# Two helices against an ATP synthase delta subunit: a residue-by-residue account

Target, ATP synthase subunit delta from Betaproteobacteria (possibly one domain of it): MAELVTVARPYAEASFKAALEGNALGPVSDGLQMVAAIANDAQMRSVVTNPRVNSQQKKELFAAVAGTGLHANVTNLVAMLVDNHREVLLPLISSQFEELKRDHERVLHAKITSAQPLTDAQRSELVASLERQYGRKVEAEVDVDPELLGGARVQVGDQVIHASVRDALAQMAAALAR

Starting binder, a 71-residue minibinder: SKEKKKIIKEIRKVYAKIRKEQRKAKKEVEEILSSGDPKAEKKIKKVEKRSEKKLKKYHKEAYKLLQKFIQ

Co-folded model of the target and the binder:
Amino acid sequence: MAELVTVARPYAEASFKAALEGNALGPVSDGLQMVAAIANDAQMRSVVTNPRVNSQQKKELFAAVAGTGLHANVTNLVAMLVDNHREVLLPLISSQFEELKRDHERVLHAKITSAQPLTDAQRSELVASLERQYGRKVEAEVDVDPELLGGARVQVGDQVIHASVRDALAQMAAALAR
Amino acid sequence: SKEKKKIIKEIRKVYAKIRKEQRKAKKEVEEILSSGDPKAEKKIKKVEKRSEKKLKKYHKEAYKLLQKFIQ
């Protein structure tokens, strides 16, 4: 059992990354839950483990039971698992996908745009400050935009939470006078 | 292989009926809940009982087709 969990994880992580990049977390989540339920069904399990059923027939059975609404990522994953005799992993893959999806939804995603490259220490302090302000974990992406005349722009979700270029100039002028 | 492809088509048809009945029952329950009917629980129980009976019949049919498929 513990060994199967470890084998399933790369599939779950790859599926999650692809779904996130494709903006398809919902459809892929639904599809994985469907094929996991099929794989867990006692009658279906009996058929799939039967040595008279080849890989192509297994793929056809999954498609017949699931219907026409599966996201292509899910269909492709099932085909790959069946070809490698690993369709038994589908329930674990679905469970691990839901953990990744849940964790992603709990984390605030911040985009930091800075006029100058941030050091690792500066990045860590900004992240820690945002985490204190919001009371949640923050993942930050940092971009450098030389067109900024100083300071940093921080976007959390749909909000921009720092001052305009005009306000950044005022802050820089105050800092330099000290 | 031609025989098994015919069985797969029948399996697909039975599961289409299962999915259709599940959607119908879900929609009926949602309509009852949104109506504010004081007898909603009783009406939902009737929908679930009818749907369960139909689904049981379809699953028996699916089981027979699955057994035929592995022969």

## The site and the starting interface

The delta subunit helps connect the catalytic head of ATP synthase to its stator stalk. The binder meets it at a mostly helical site. The target's helices contribute M34, Q43, M44, S46, V47, Q57, E60, L61, A64, V65 and A66, and its loops contribute D41, N50, V53 and G67. The surface is largely nonpolar, with polar side chains around it and two acidic ones, D41 and E60.

Two binder helices cover this site. On helix 1, K5 forms a salt bridge with target E60, I8 rests against E60, R12 against A64, and Y15 against V65. R19 reaches the far end, where its side chain hydrogen-bonds to the backbone of V65 and lies along A66 and G67. On helix 2, Y63 touches target Q43, while L66 and I70 lean on V47. F69 sits among V47, V53, Q57 and L61, and the backbone of Q71 hydrogen-bonds to target R52.

Everything said here about structure and binding comes from a structure prediction model; none of it has been measured in a laboratory. Each design below is compared with the parent, meaning the best design so far.

## The far end of helix 1 and position 69

The first design carries R19A, and it is predicted to bind far more weakly than the starting binder, which remains the parent. R19 supplies a side-chain hydrogen bond to the backbone of target V65 and contacts A66 and G67. With A19, the model no longer places the residue with confidence. Alanine's short, nonpolar side chain can offer neither the reach nor the hydrogen bond, which probably explains much of the loss.

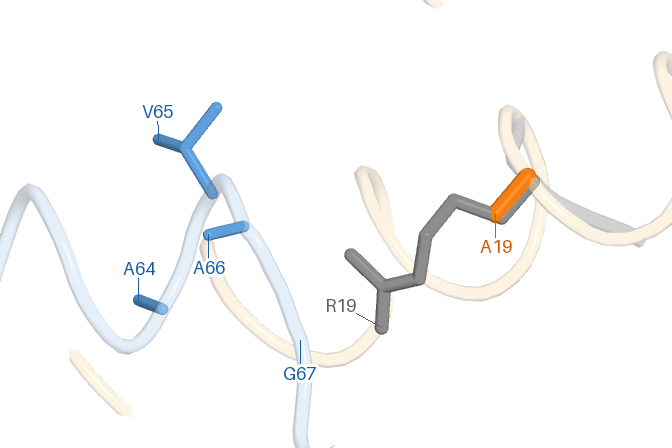
Close-up of R19A laid onto the earlier design's pose, with the old side chain gray, the new one orange and target residues A64, V65, A66 and G67 blue. The close-ups each come from a single predicted structure, whose polar contacts are dashed; the text goes by what most predictions agree on, which may be fewer bonds.

The next design makes the replacement F69Y on helix 2. It is a better predicted binder and becomes the parent. F69 touches target V47, V53, Q57 and L61; Y69 keeps Q57 and L61, gives up the two valines and gains a hydrogen bond to E60. Tyrosine retains the aromatic ring and adds a hydroxyl, a plausible fit for a spot that is part nonpolar and part acidic. Contacts shift elsewhere too: I8 now also meets A64, R12 meets G67, and Y15 hydrogen-bonds to D41, while the backbone bond from Q71 to R52 disappears. The gain may therefore not belong to residue 69 alone.

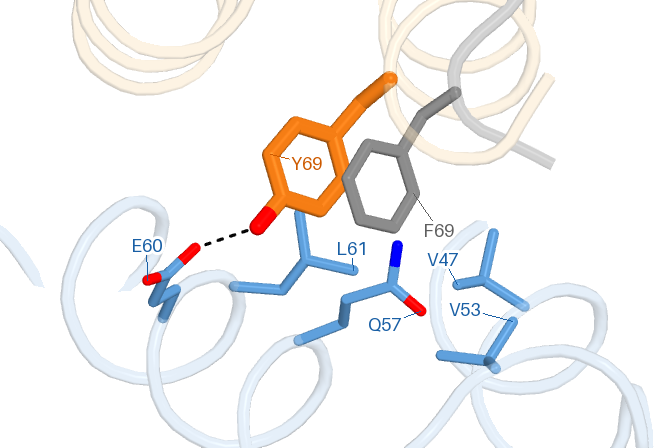
Close-up of F69Y with target residues V47, V53, Q57, E60 and L61.

R19D returns to the far end of helix 1. This design is predicted to impair binding severely, so the parent stands. In the parent, R19 lies against target M34 and its side chain hydrogen-bonds to the backbone of V65. D19 has no reliably predicted position. Aspartate is shorter than arginine and carries the opposite charge, so it likely cannot replace these contacts.

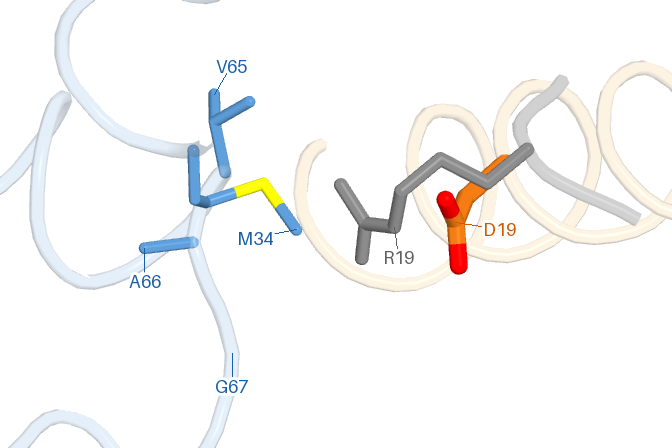
Close-up of R19D with target residues M34, V65, A66 and G67.

## Both helices changed together

The next design combines K4R + Y63H + I70W. It scores far below the parent and is not carried forward. K4, near the start of helix 1, makes only marginal contact with target Q57. On helix 2, Y63 rests on Q43 and I70 on V53. None of the three new side chains is placed with confidence. Tryptophan is much bulkier than isoleucine and may not fit beside V53, but the three replacements were never separated, so the blame cannot be assigned.

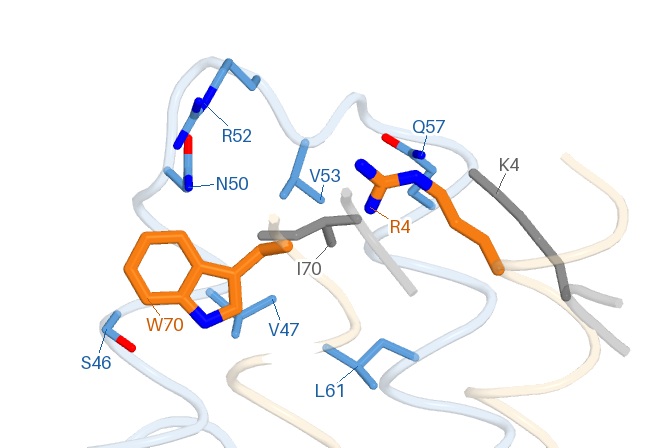
Close-up of I70W and K4R with target residues S46, V47, N50, R52, V53, Q57 and L61.

I8F + L66I + Y69R changes both helices again. The result is expected to be a far weaker binder, and the parent is kept. Here I8 touches target E60 and A64, L66 sits among Q43, M44, V47 and L61, and Y69 contacts Q57 and L61 while hydrogen-bonding to E60. All three positions lose their confident placement. Y69R removes an aromatic ring from this surface, which may contribute, yet the share of each replacement remains unknown.

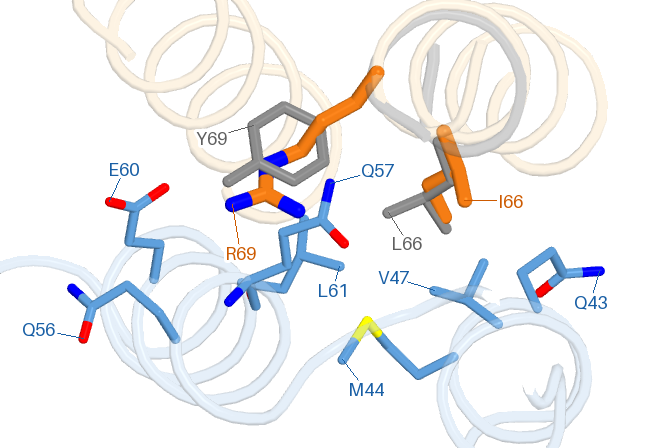
Close-up of L66I and Y69R laid onto the earlier design's pose, with target residues Q43, M44, V47, Q56, Q57, E60 and L61.

## Position 12, beside A64 and G67

R12K is a single replacement in the middle of the helix 1 contact surface. It is predicted to bind more weakly, and the parent remains in place. R12 lies against target G67, whereas K12 settles on A64 instead. Lysine keeps the positive charge, so charge alone does not seem to be enough here; arginine's larger, differently shaped end group may matter.

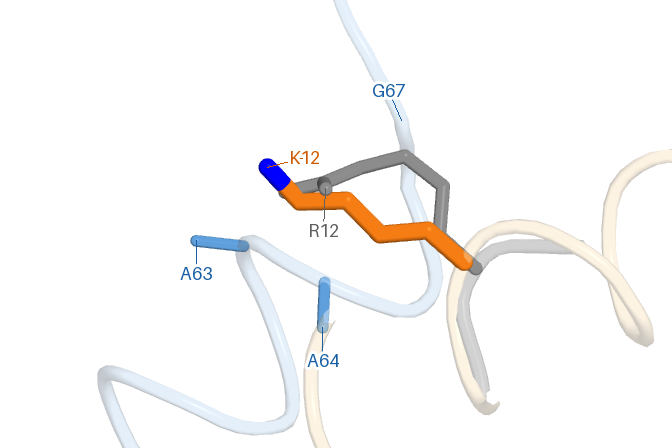
Close-up of R12K with target residues A63, A64 and G67.

R12I tests a nonpolar side chain at the same position. It too is a poorer predicted binder, and the parent is unchanged. The contact moves from target G67 to A64, just as it does with lysine. Isoleucine is shorter than arginine and uncharged, and the shared loss of G67 is the likeliest common thread.

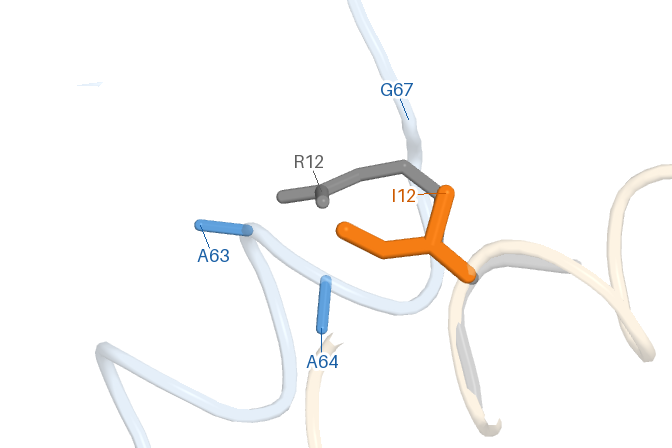
Close-up of R12I with target residues A63, A64 and G67.

## Positions 66 and 8, against the nonpolar surface

L66Y places an aromatic residue at the center of the helix 2 contacts. The design is predicted to bind far more weakly and is set aside. L66 touches target Q43, M44, V47 and L61, a mostly nonpolar group, but Y66 has no dependable position. Tyrosine is larger than leucine and brings a polar hydroxyl, so it probably suits this crowded spot poorly.

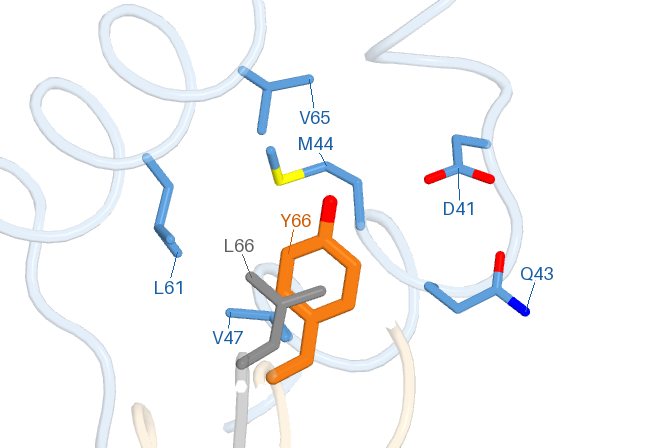
Close-up of L66Y with target residues D41, Q43, M44, V47, L61 and V65.

On helix 1, I8L exchanges one nonpolar side chain for another of the same size. The design is expected to be a stronger binder and becomes the new parent. Both I8 and L8 touch target E60 and A64, so the listed contacts do not explain the gain. The different branching of leucine may simply fit a little better.

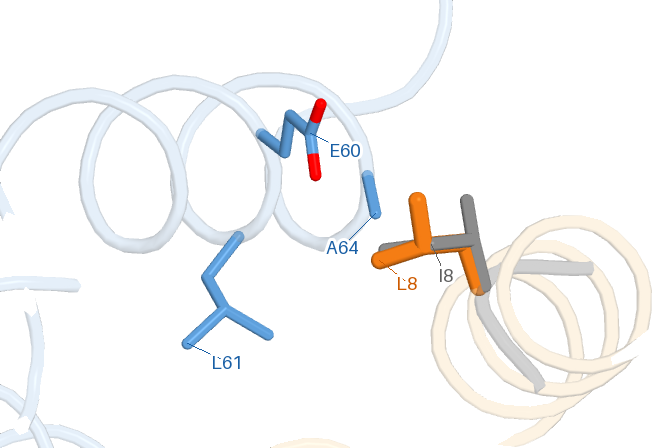
Close-up of I8L with target residues E60, L61 and A64.

L8F + Y63F + L66Y alters three contact positions at once. It scores far below the parent, which stays. L8 rests on target E60 and A64, Y63 on Q43, and L66 on Q43, M44, V47 and L61; the model places none of their replacements with confidence. L66Y was already severely damaging by itself in an earlier parent, so the larger, more polar residue at 66 may be enough to account for this result. What F8 and F63 add is unresolved.

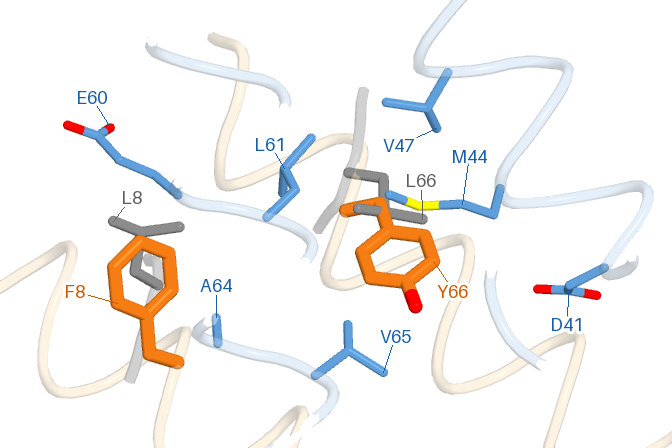
Close-up of L66Y and L8F with target residues D41, M44, V47, E60, L61, A64 and V65.

## Position 60 and the tyrosine near D41

K60D reverses a charge on helix 2. Predicted binding is essentially unchanged, and the parent is retained. Neither K60 nor D60 has a lasting contact with the target, which fits the small effect: even a full charge reversal seems to matter little here.

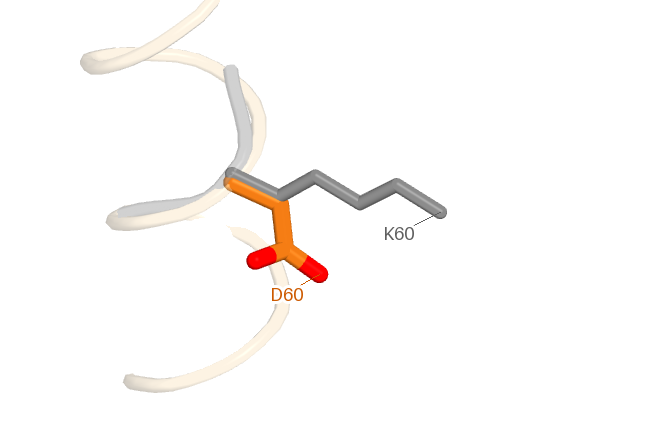
Close-up of K60D, where no target residue is close enough to be drawn.

Y15F removes only a hydroxyl from helix 1. Even so, it is predicted to impair binding severely, and the parent stays. Y15 hydrogen-bonds to target D41 and also lies against D41 and V65. F15 keeps both of those neighbors and gains M44, but without the hydroxyl it cannot make the hydrogen bond. That lost bond is the clearest candidate for the cause, since the nonpolar contact is, if anything, broader.

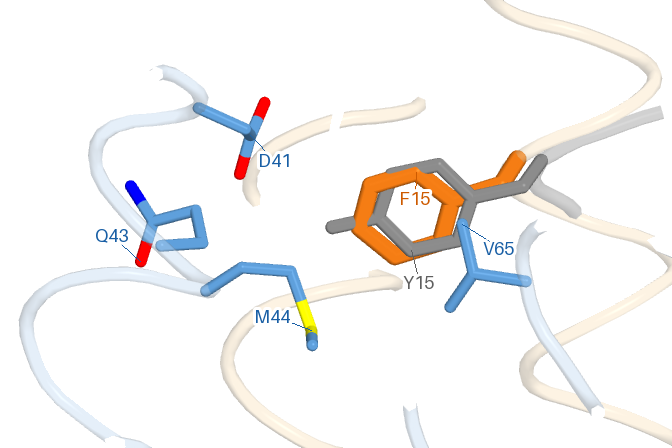
Close-up of Y15F with target residues D41, Q43, M44 and V65.

L8F + I11M + Y15D puts three replacements along helix 1. This is a far poorer predicted binder, and it is not adopted. L8 touches target E60 and A64, I11 only grazes L61, A64 and V65, and Y15 holds D41 and V65. All three new residues lack a trustworthy position. D15 would place a negative charge near the negative D41, an unfavorable pairing that may contribute, though the effects of F8 and M11 cannot be separated from it.

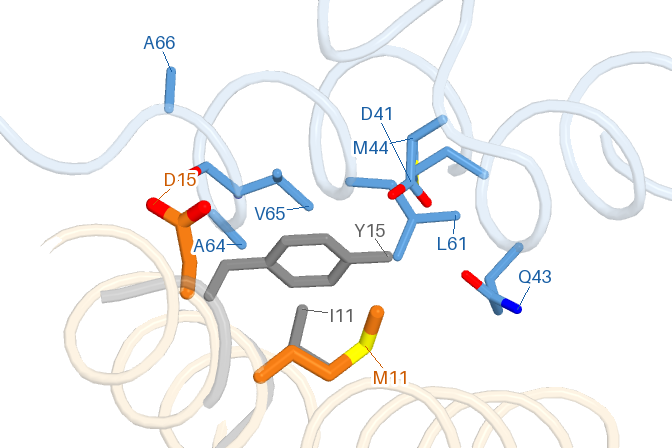
Close-up of Y15D and I11M laid onto the earlier design's pose, with target residues D41, Q43, M44, L61, A64, V65 and A66.

## Residues at the margin, then the core again

V14I + E48K + H59K mostly changes residues away from the target. The design is predicted to improve binding and becomes the parent. Positions 14 and 48 have no steady contact before or after, and position 59 on helix 2 touches target Q43 both as histidine and as lysine. The contacts therefore do not explain the gain, and none of the three replacements can be credited separately.

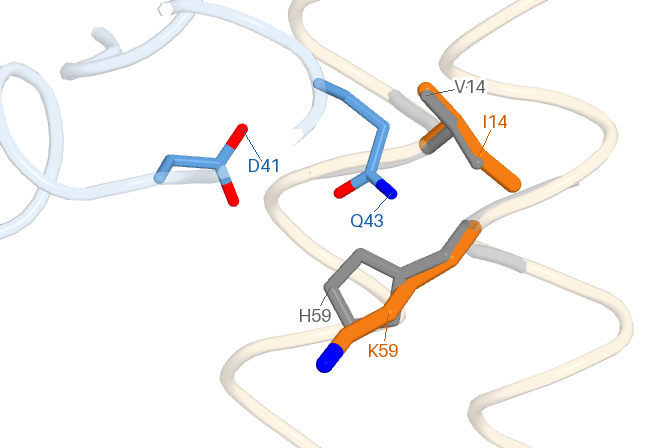
Close-up of H59K and V14I with target residues D41 and Q43.

L8Q + I11R + L66Y brings polar or charged groups to three nonpolar positions. It is predicted to bind far more weakly than the parent, which is kept. L8 lies on target E60 and A64, I11 lightly meets L61, A64 and V65, and L66 covers Q43, M44 and V47. None of the new side chains is confidently placed. Polarity is poorly matched to this mainly nonpolar surface, and L66Y has already proved costly alone in the predictions; the parts played by Q8 and R11 stay open.

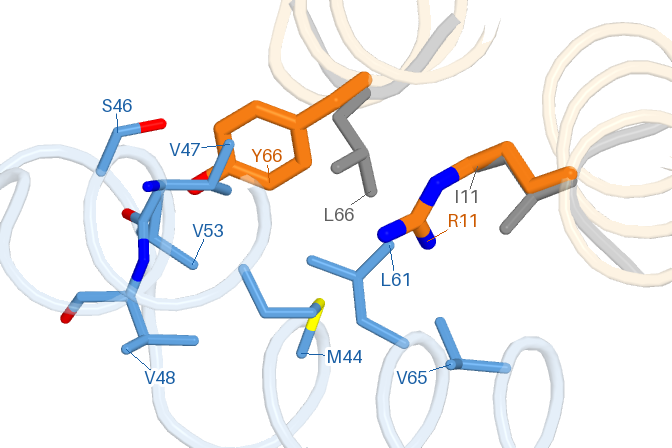
Close-up of L66Y and I11R laid onto the earlier design's pose, with target residues M44, S46, V47, V48, V53, L61 and V65.

R12M + Y15P + Y63N changes two helix 1 contacts and one on helix 2. It is expected to be a much weaker binder, and the parent holds. R12 touches target G67, Y15 hydrogen-bonds to D41 and lies against V65, and Y63 rests on Q43. All three replacements lose a confident position. P15 lacks the tyrosine hydroxyl, and proline tends to disrupt helices, so it is a strong suspect, but the design does not isolate it.

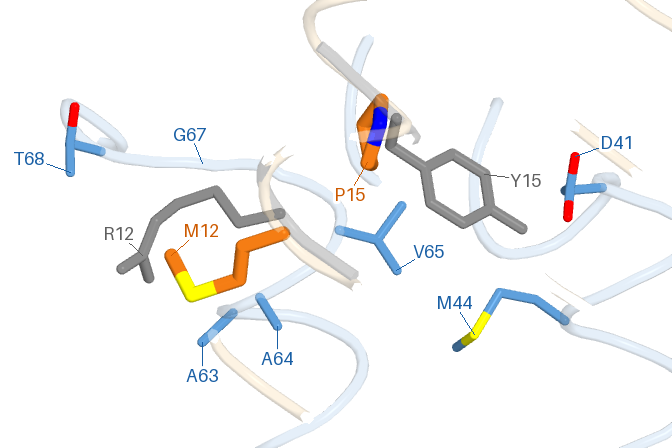
Close-up of Y15P and R12M laid onto the earlier design's pose, with target residues D41, M44, A63, A64, V65, G67 and T68.

## The final design

The best design carries I8L, V14I, E48K, H59K and F69Y, and is predicted to bind far more tightly than the starting binder: SKEKKKILKEIRKIYAKIRKEQRKAKKEVEEILSSGDPKAEKKIKKVKKRSEKKLKKYKKEAYKLLQKYIQ

Its helix 1 contacts the target through L8, R12, Y15 and R19, and its helix 2 through K59, Y63, L66, Y69 and I70. The starting salt bridge between K5 and target E60 is not among its listed contacts.

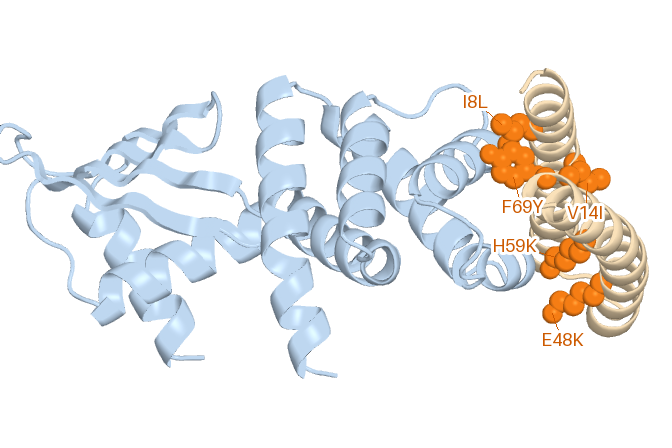
The whole final complex, with the target pale blue, the binder pale orange and the side chains that differ from the start shown as orange spheres.

## What this target wants from a binder

The predictions favor a long, positively charged arginine at position 19, able to hydrogen-bond to the backbone of target V65; both alanine and aspartate cost a great deal. They favor tyrosine at 15, where the hydroxyl facing D41 appears to matter as much as the ring. Arginine at 12 is preferred over lysine and isoleucine, with a more moderate penalty for either.

Against the nonpolar patch around M44 and V47, they favor leucine at 66 and disfavor tyrosine. Leucine at 8 is modelled as better than isoleucine, while phenylalanine and glutamine there appear only in failed combinations. At 69, an aromatic ring with a hydroxyl near E60 is predicted to beat a plain ring; arginine is untested alone. Positions 63 and 70 touch the target, but their replacements always came with others, so keeping tyrosine and isoleucine is the cautious choice.

Away from the contacts, position 60 tolerates a charge reversal, and the joint change at 14, 48 and 59 helps for reasons the contacts do not show. The broad advice is to match nonpolar side chains to the central patch, keep the hydrogen bonds at its edges, and avoid extra bulk at 66 or the loss of polar groups at 15 and 19.